Q: The target is a DUF4367 domain-containing protein from Burkholderia: MSDFEFDISVDHAFDRSGGKAVLIKFSAPVVELNVYVSIVDVGKIIHFGRRGSDYALVGESANSSVHWKREDGDVYVLVGEDQEVWDFSIVINDDLLDQVISEIENLP

The starting nanobody, numbered sequentially along its chain, is: QVQLQESGGGLVQAGGSLRLSCAASGRTDSIFVVGWFRQAPGKEREFVATVIFSNDKTVYADFVKGRFTLSRDNAKNMVYLQMNSLKPEDTAVYYCGAITGGYIARRAEFYQYWGQGTQVTVSS

Modelled complex:
């Protein structure tokens, strides 16, 4: 139930270095998580989203690394230095992640 | 709205144990996580532990590993922090906080609701 309360959007963007990126935005009433993924790394998140792996280090949010972790049917989007030293995470499901991947692939 | 009330604090000798309780009321079906923080005089609120209500997974701060156990009783809307092997440096006001937004955090500024706190004092 709560994992369908995030709105998502994917748009063209630029990363901190001015390189081409996509912006994945997760929005809920009290929180907005913005994940910038460099164009050269987009394949990594697609691979993770298609269950090619249960972990990916891809993207940045607020100058911190983003770690994607699948565990026991849940997907964690962790913001911090590593999987054990993180400040913030959202919990989503694979259905929402599939929507994100679809929007990335269909981005004009 | 969510209301939280801590209890179970007190004075205990080093090496002793205490069990803190966090009673939740109001719109408790909206709670995604409940976490425990502590604050010693002159310091910021420090993350202790949190539990995710959807899957009962727990996250602990490194300094409490092996000494504190977080659990909950869904029927009573209670979250418990069992504190064992207490040390003088565990002396603090302990707060429970809640998040309703579908996210987890280890920093107090992300928690939306707070109790009033319960004092824990560990004497040497």
């Amino acid at each position: 139930m709560s994992d369908f309360e995030f709105d998502i959007s994917v748009d063209h963007a630029f990363d901190r270095s001015g390189g081409k990126a996509v912006l994945i935005k997760f929005s809920a009433p009290v929180v907005e998580l913005n994940v910038y993924v460099s164009i050269v790394d987009v394949g990594k998140i697609i691979h993770f989203g298609r269950r090619g792996s249960d972990y990916a280090l891809v993207g940045e949010s607020a100058n911190s690394s983003v770690h994607w972790k699948r565990e026991d049917g849940d997907v964690y989007v962790l913001v911090g230095e590593d999987q054990e030293v993180w400040d913030f995470s959202i919990v989503i499901n694979d259905d929402l992640l599939d929507q994100v991947i679809s929007e990335i692939e269909n981005l004009p | 709205q969510v209301q939280l009330q801590e209890s179970g604090g007190g004075l205990v000798q080093a090496g002793g144990s205490l069990r803190l309780s966090c009673a939740a009321s109001g719109r408790t079906d909206s709670i995604f996580v409940v976490g425990w923080f502590r604050q010693a005089p002159g310091k910021e609120r420090e993350f202790v532990a949190t539990v995710i209500f959807s899957n009962d997974k727990t996250v602990y701060a490194d300094f409490v590993k092996g000494r504190f156990t977080l659990s909950r009783d869904n029927a009573k809307n209670m979250v418990y922090l069992q504190m064992n092997s207490l040390k003088p440096e565990d002396t603090a006001v302990y707060y429970c906080g809640a998040i309703t937004g579908g996210y987890i955090a280890r920093r107090a500024e992300f928690y939306q609701y707070w109790g009033q706190g319960t004092q824990v004092t560990v004497s040497s």

A: All structures and binding effects discussed here are computed, not measured.

Q: Does p.Phe32Trp in CDR1, together with p.Ile104Leu in CDR3, strengthen the nanobody's binding?

A: No, predicted binding gets weaker. Originally, binder Phe32 rests against target Val91, while binder Ile104 touches target Tyr76, Trp86 and Ser89 and forms a backbone hydrogen bond with that serine. The new design cannot be placed reliably, and neither substitution can be blamed alone. The starting sequence remains the template, the best design so far, on which the next is built.

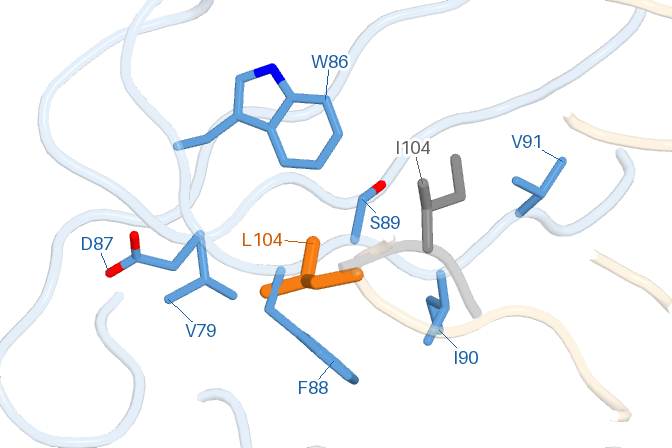
The p.Ile104Leu substitution is overlaid on the earlier pose near target Trp86 and Ser89, with the old side chain gray, the new one orange and target residues blue. In every panel, a dashed line is a polar contact in that particular model; the text follows the consensus of the predictions, so the two can differ.

Q: What is your best estimate: does p.Val59Ile in CDR2 strengthen, weaken or preserve binding?

A: It weakens binding, by this estimate, so the template stands. Binder Val59 lies against target Trp86. Isoleucine adds only a methylene group, but the design has no dependable pose, so contacts cannot explain the loss.

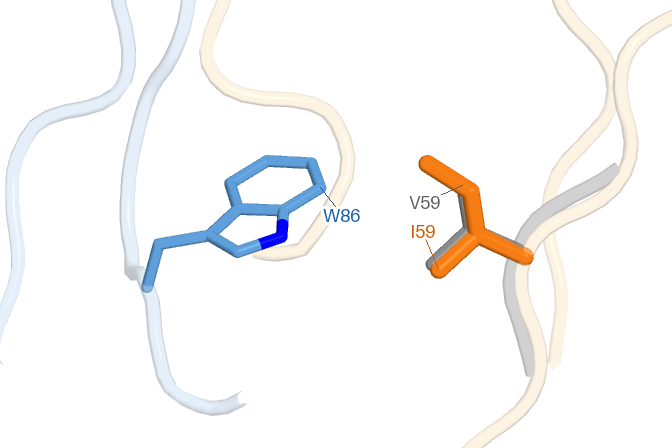
The p.Val59Ile substitution is overlaid on the earlier pose beside target Trp86.

Q: Is it true, as my colleague thinks, that the design with p.Ser54Arg in CDR2 binds more poorly than the template?

A: No, it is predicted to bind more strongly. Binder Ser54 has no consistent partner, whereas arginine reaches target Phe4 and forms a salt bridge with target Asp74. Its length and positive charge probably suit this acidic patch, although binder Lys57 stops nestling against target Asp72. Arg54 joins the template.

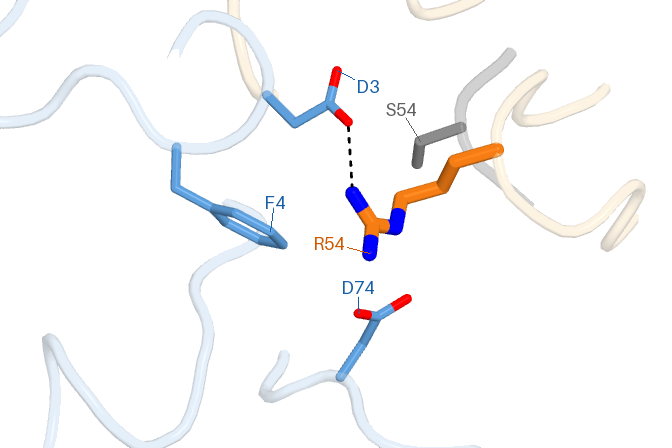
The p.Ser54Arg substitution appears with target Asp3, Phe4 and Asp74.

Q: Would p.Arg106Leu in CDR3 help or hurt the interaction?

A: Neither, really, in the prediction. Binder Arg106 lies against target Trp86, hydrogen-bonds to the backbone of target Glu84 and pairs backbone to backbone with target Asp87. Leucine loses the Glu84 bond but keeps the rest and leans on Asp87, while some contacts shift elsewhere. Nonpolar packing may make up for the lost bond. The template keeps arginine.

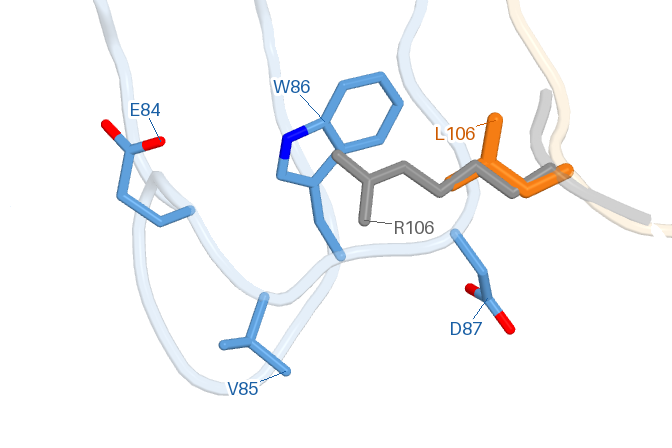
The p.Arg106Leu substitution appears with target Glu84, Trp86 and Asp87.

Q: Say we put p.Tyr103Val and p.Ile104Val into CDR3. Gain, loss, or no real change?

A: A predicted gain, and both enter the template. Binder Val103 keeps target Val31 and Phe88 but gives up Ile90. Binder Val104 gives up target Tyr76 but keeps Trp86 and Ser89, including the backbone bond. Nearby, binder Ala105 now meets target Phe88, and binder Arg106 bonds to the backbone of target Trp86. Valine favors extended backbones, so the loop may fit the target strand better, though neither substitution can be credited separately.

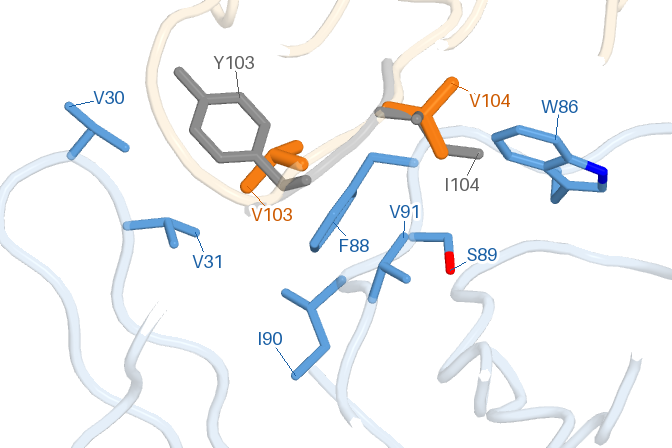
The p.Tyr103Val and p.Ile104Val substitutions appear with target Val31, Trp86, Phe88 and Ser89.

Q: Does p.Arg54Lys strengthen binding?

A: No, computed binding stays about the same. In this template, binder Arg54 forms salt bridges with target Asp3 and Asp74. Lysine keeps the Asp74 bridge and trades Asp3 for contact with target Phe4, suggesting that either long, positive side chain serves. Arg54 stays.

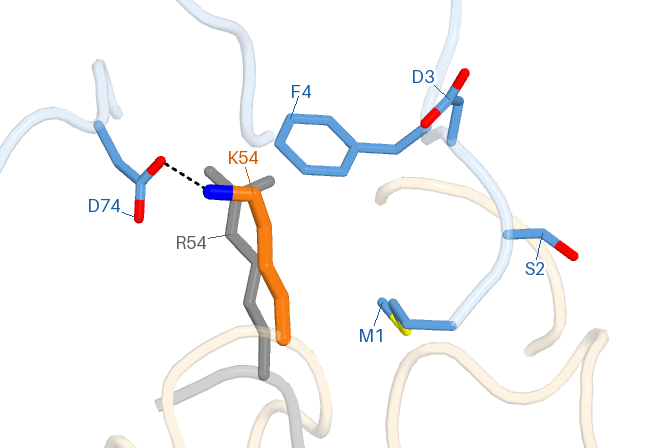
The p.Arg54Lys substitution appears with target Asp3, Phe4 and Asp74.

Q: Could you estimate whether p.Arg106Tyr with p.Phe110Trp, both in CDR3, strengthens, weakens or preserves binding?

A: The pair weakens it greatly, by this estimate, and is dropped. In the template, binder Arg106 engages target Glu84, Trp86 and Asp87, and binder Phe110 sits against target Phe88. The new design finds no trustworthy arrangement on the target. The bulkier rings may fit poorly, but their effects cannot be separated.

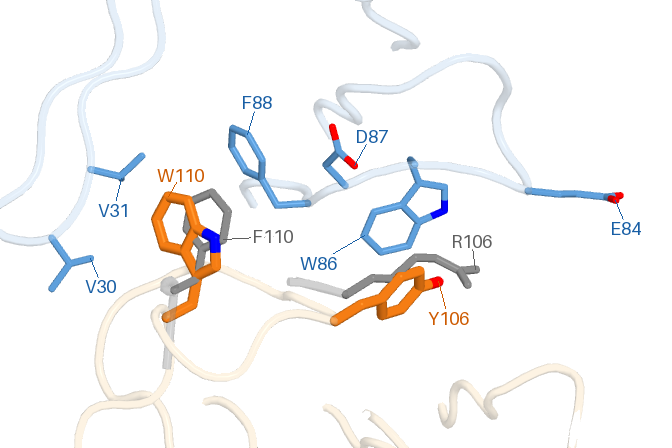
The p.Arg106Tyr and p.Phe110Trp substitutions appear with target Glu84, Trp86, Asp87 and Phe88.

Q: My colleague expects the p.Phe32Tyr design to bind more poorly than the template. Do you agree?

A: Yes, predicted binding is far weaker. Binder Phe32 touches target Phe4 and Val91, while tyrosine keeps only Phe4. Binder Arg54 picks up Val91, but the backbone bond from binder Gly102 to that residue disappears, as does the packing of binder Ile52 against target Tyr76 and binder Val104 against target Ser89. The added hydroxyl may sit badly in this nonpolar spot and shift its neighbours. Phe32 stays.

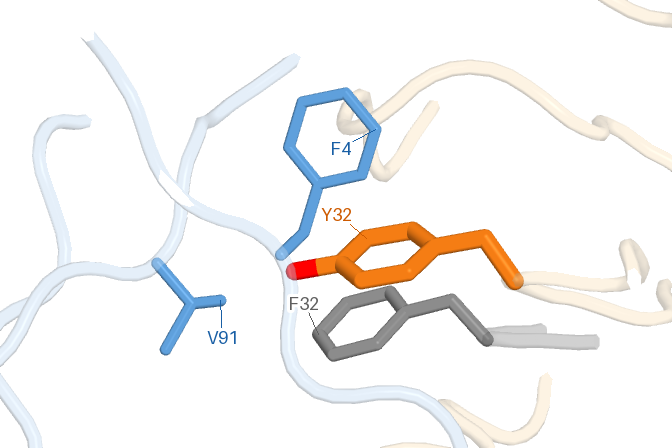
The p.Phe32Tyr substitution appears with target Phe4 and Val91.

Q: Would p.Gly102Ser in CDR3 help or hurt?

A: It helps, according to the prediction. Binder Gly102 offers only its backbone bond to target Val91. Serine preserves that and also reaches target Phe4 and Phe6. A small side chain plausibly fills spare room and makes the loop less flexible. Ser102 is carried forward.

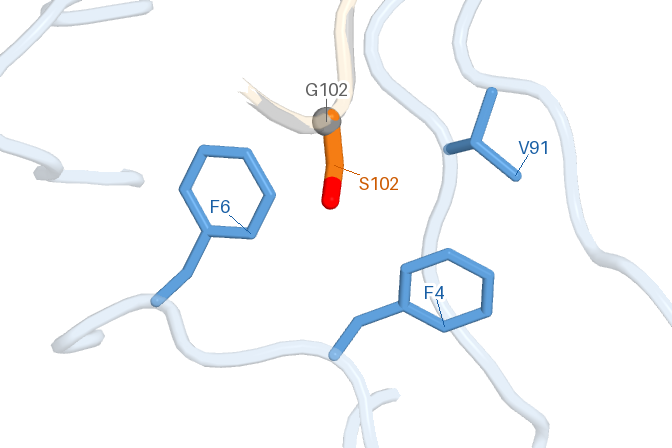
The p.Gly102Ser substitution appears with target Phe4, Phe6 and Val91.

Q: Suppose we introduce p.Arg106Trp. Gain, loss, or no real change?

A: A large predicted loss. Tryptophan keeps the arginine's contacts with target Trp86 and Asp87 but loses the bond to Glu84. Leucine loses that bond too without penalty, so the more telling change may be that binder Val59 and Val104 both part from target Trp86, as if crowded out by the big ring. The template is unchanged.

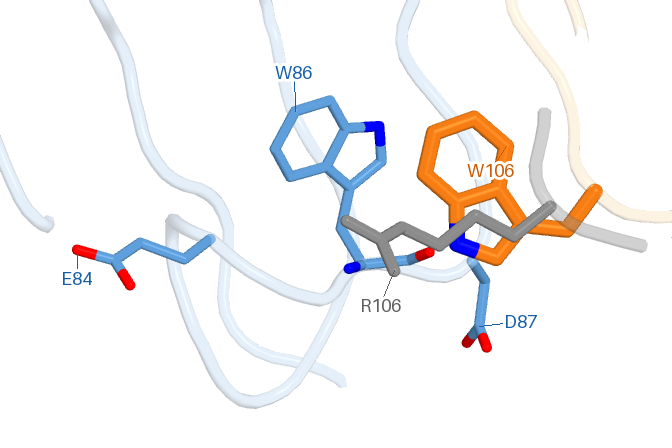
The p.Arg106Trp substitution appears with target Glu84, Trp86 and Asp87.

Q: Does p.Val103Arg strengthen binding?

A: No, modelled binding gets much weaker. Binder Val103 sits against target Val30 and Val31 in the current template, and with arginine no reliable pose emerges. This nonpolar patch accommodates tyrosine or valine but probably has no good place for a long, charged side chain. Val103 stays.

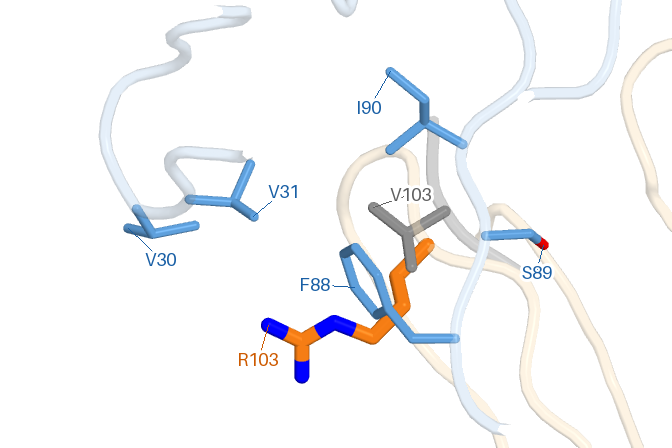
The p.Val103Arg substitution appears with target Val30, Val31 and Phe88.

Q: By your best estimate, does p.Val104Ser strengthen, weaken or preserve binding?

A: It is expected to weaken binding sharply. Binder Val104 touches target Trp86 and pairs with the backbone of target Ser89. The serine design's placement is too uncertain to read contacts from, but a small polar residue would presumably cover the ring less well and favor a strand less. The template keeps valine.

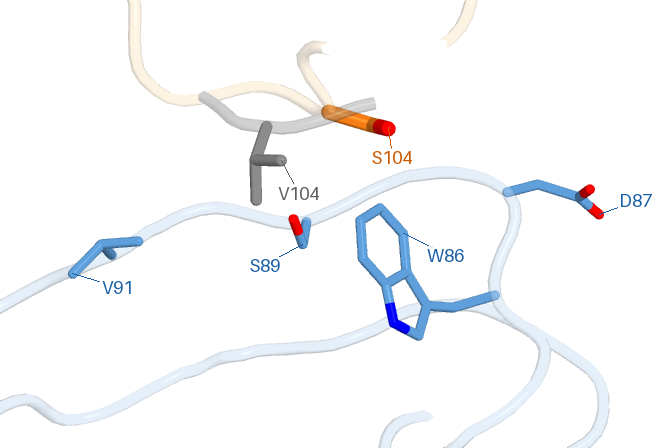
The p.Val104Ser substitution appears with target Trp86 and Ser89.

Q: Is it true, as my colleague suspects, that p.Asn55Glu in CDR2 gives poorer binding than the template?

A: Yes, the prediction agrees with your colleague. Binder Asn55 only grazes target Asp74 and Tyr76 here. Glutamate hydrogen-bonds to Tyr76 but brings a negative charge close to target Asp72 and Asp74, and the repulsion likely outweighs the bond. Asn55 stays.

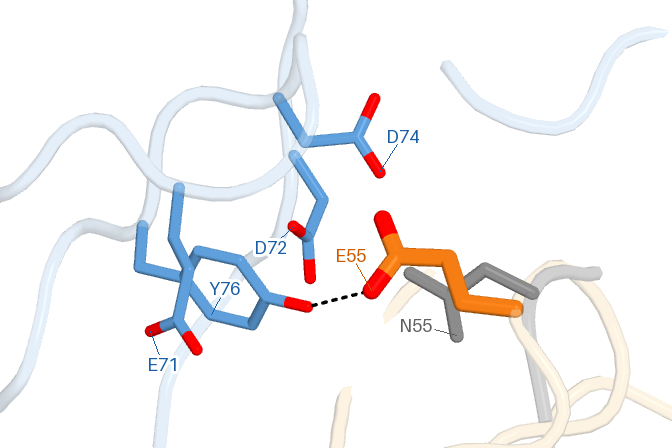
The p.Asn55Glu substitution appears with target Asp72, Asp74 and Tyr76.

Q: Would p.Gly101Glu in CDR3 help or hurt?

A: Neither, really, as modelled. Binder Gly101 just brushes target Val30. Glutamate lies against target Pro29 and Val30 and bonds to the latter's backbone. The cost of taking a charged group partly out of water may cancel these additions. The template keeps glycine.

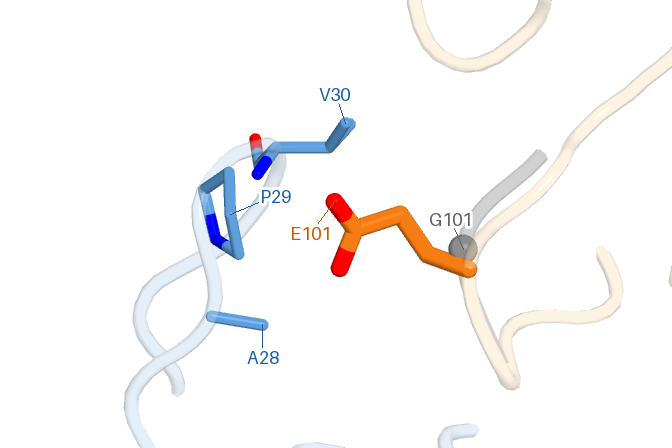
The p.Gly101Glu substitution appears with target Ala28, Pro29 and Val30.

Q: Say we combine p.Arg106Asn and p.Arg107Lys in CDR3. Gain, loss, or no real change?

A: A large computed loss, so neither is kept. Binder Asn106 still bonds to the backbones of target Trp86 and Asp87, but loses the Trp86 packing and the Glu84 bond. Binder Lys107 touches target Asp87 just as arginine does. The contacts point toward the shorter side chain at 106, though this design cannot isolate it.

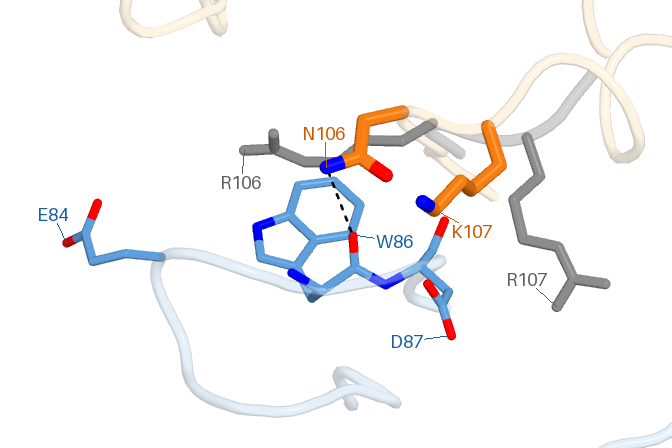
The p.Arg106Asn and p.Arg107Lys substitutions appear with target Glu84, Trp86 and Asp87.

Q: Does p.Val59Trp strengthen binding?

A: Yes, it strengthens predicted binding. Binder Val59 reaches only target Trp86, whereas tryptophan spans target Tyr76 and Trp86, and binder Val103 regains target Phe88. Since isoleucine fares worse here in an earlier template, the benefit probably comes from a broad, flat ring rather than from just any added nonpolar bulk. Trp59 joins the template.

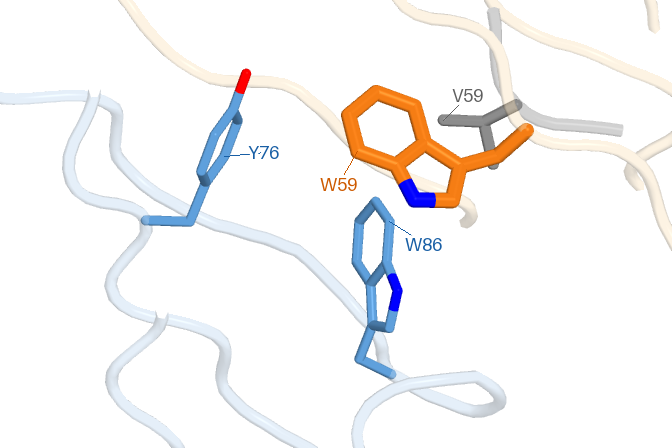
The p.Val59Trp substitution appears with target Tyr76 and Trp86.

Q: Could you estimate whether p.Arg106Ala strengthens, weakens or preserves binding?

A: It weakens binding greatly, by this estimate. Alanine retains the backbone bond to target Asp87 but loses the arginine's contacts with target Glu84 and Trp86, and binder Lys57 leaves target Tyr76. Given that leucine is tolerated, the missing cover over Trp86 is the likelier cause. Arg106 stays.

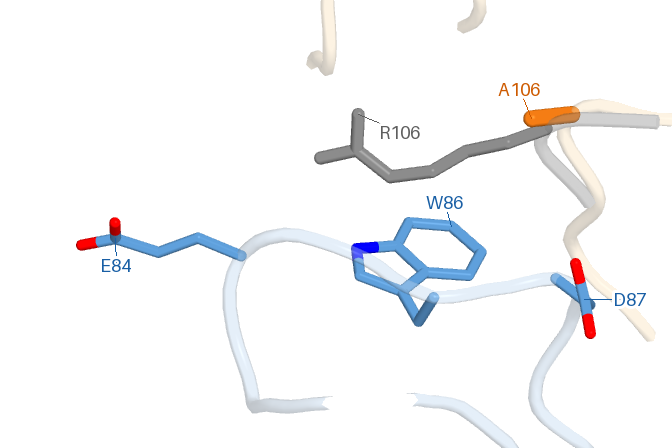
The p.Arg106Ala substitution appears with target Glu84, Trp86 and Asp87.

Q: Which design comes out best overall?

A: The one carrying p.Ser54Arg, p.Val59Trp, p.Gly102Ser, p.Tyr103Val and p.Ile104Val. It is predicted to bind far better than the start, and its interface is modelled with confidence. Its sequence is: QVQLQESGGGLVQAGGSLRLSCAASGRTDSIFVVGWFRQAPGKEREFVATVIFRNDKTWYADFVKGRFTLSRDNAKNMVYLQMNSLKPEDTAVYYCGAITGSVVARRAEFYQYWGQGTQVTVSS

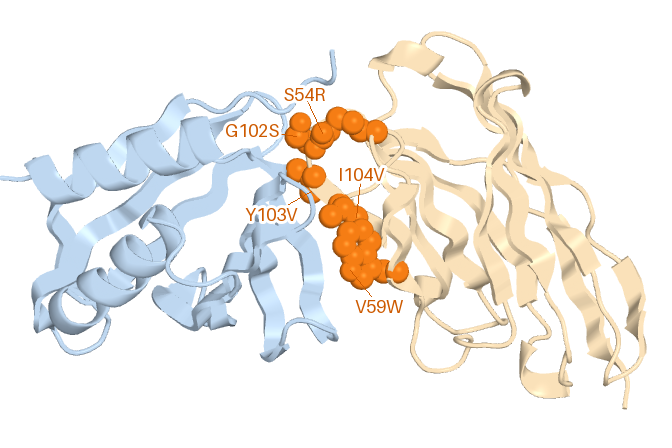
The whole final complex shows the target in pale blue and the binder in pale orange, with side chains that differ from the start as orange spheres.

Q: What does this target want from a binder?

A: The predictions favor a CDR3 that runs along the target's strand, with the backbones of binder residues 102, 104 and 106 bonded to target Val91, Ser89 and Asp87, respectively. They favor a small serine at 102 and compact, nonpolar valines as a pair at 103 and 104. Position 106 seems to need enough reach to cover target Trp86 without crowding it, which arginine or leucine provides. Binder Val103, Ala105 and Phe110 gather around target Phe88.

Elsewhere in the binder, they favor phenylalanine at 32 against target Val91, a long positive side chain at 54 facing target Asp74, and tryptophan at 59 across target Tyr76 and Trp86. They argue against a binder with tyrosine at 32, a negative charge at 55, isoleucine at 59, arginine at 103, serine at 104, or a side chain at 106 as small as alanine or as bulky as tryptophan.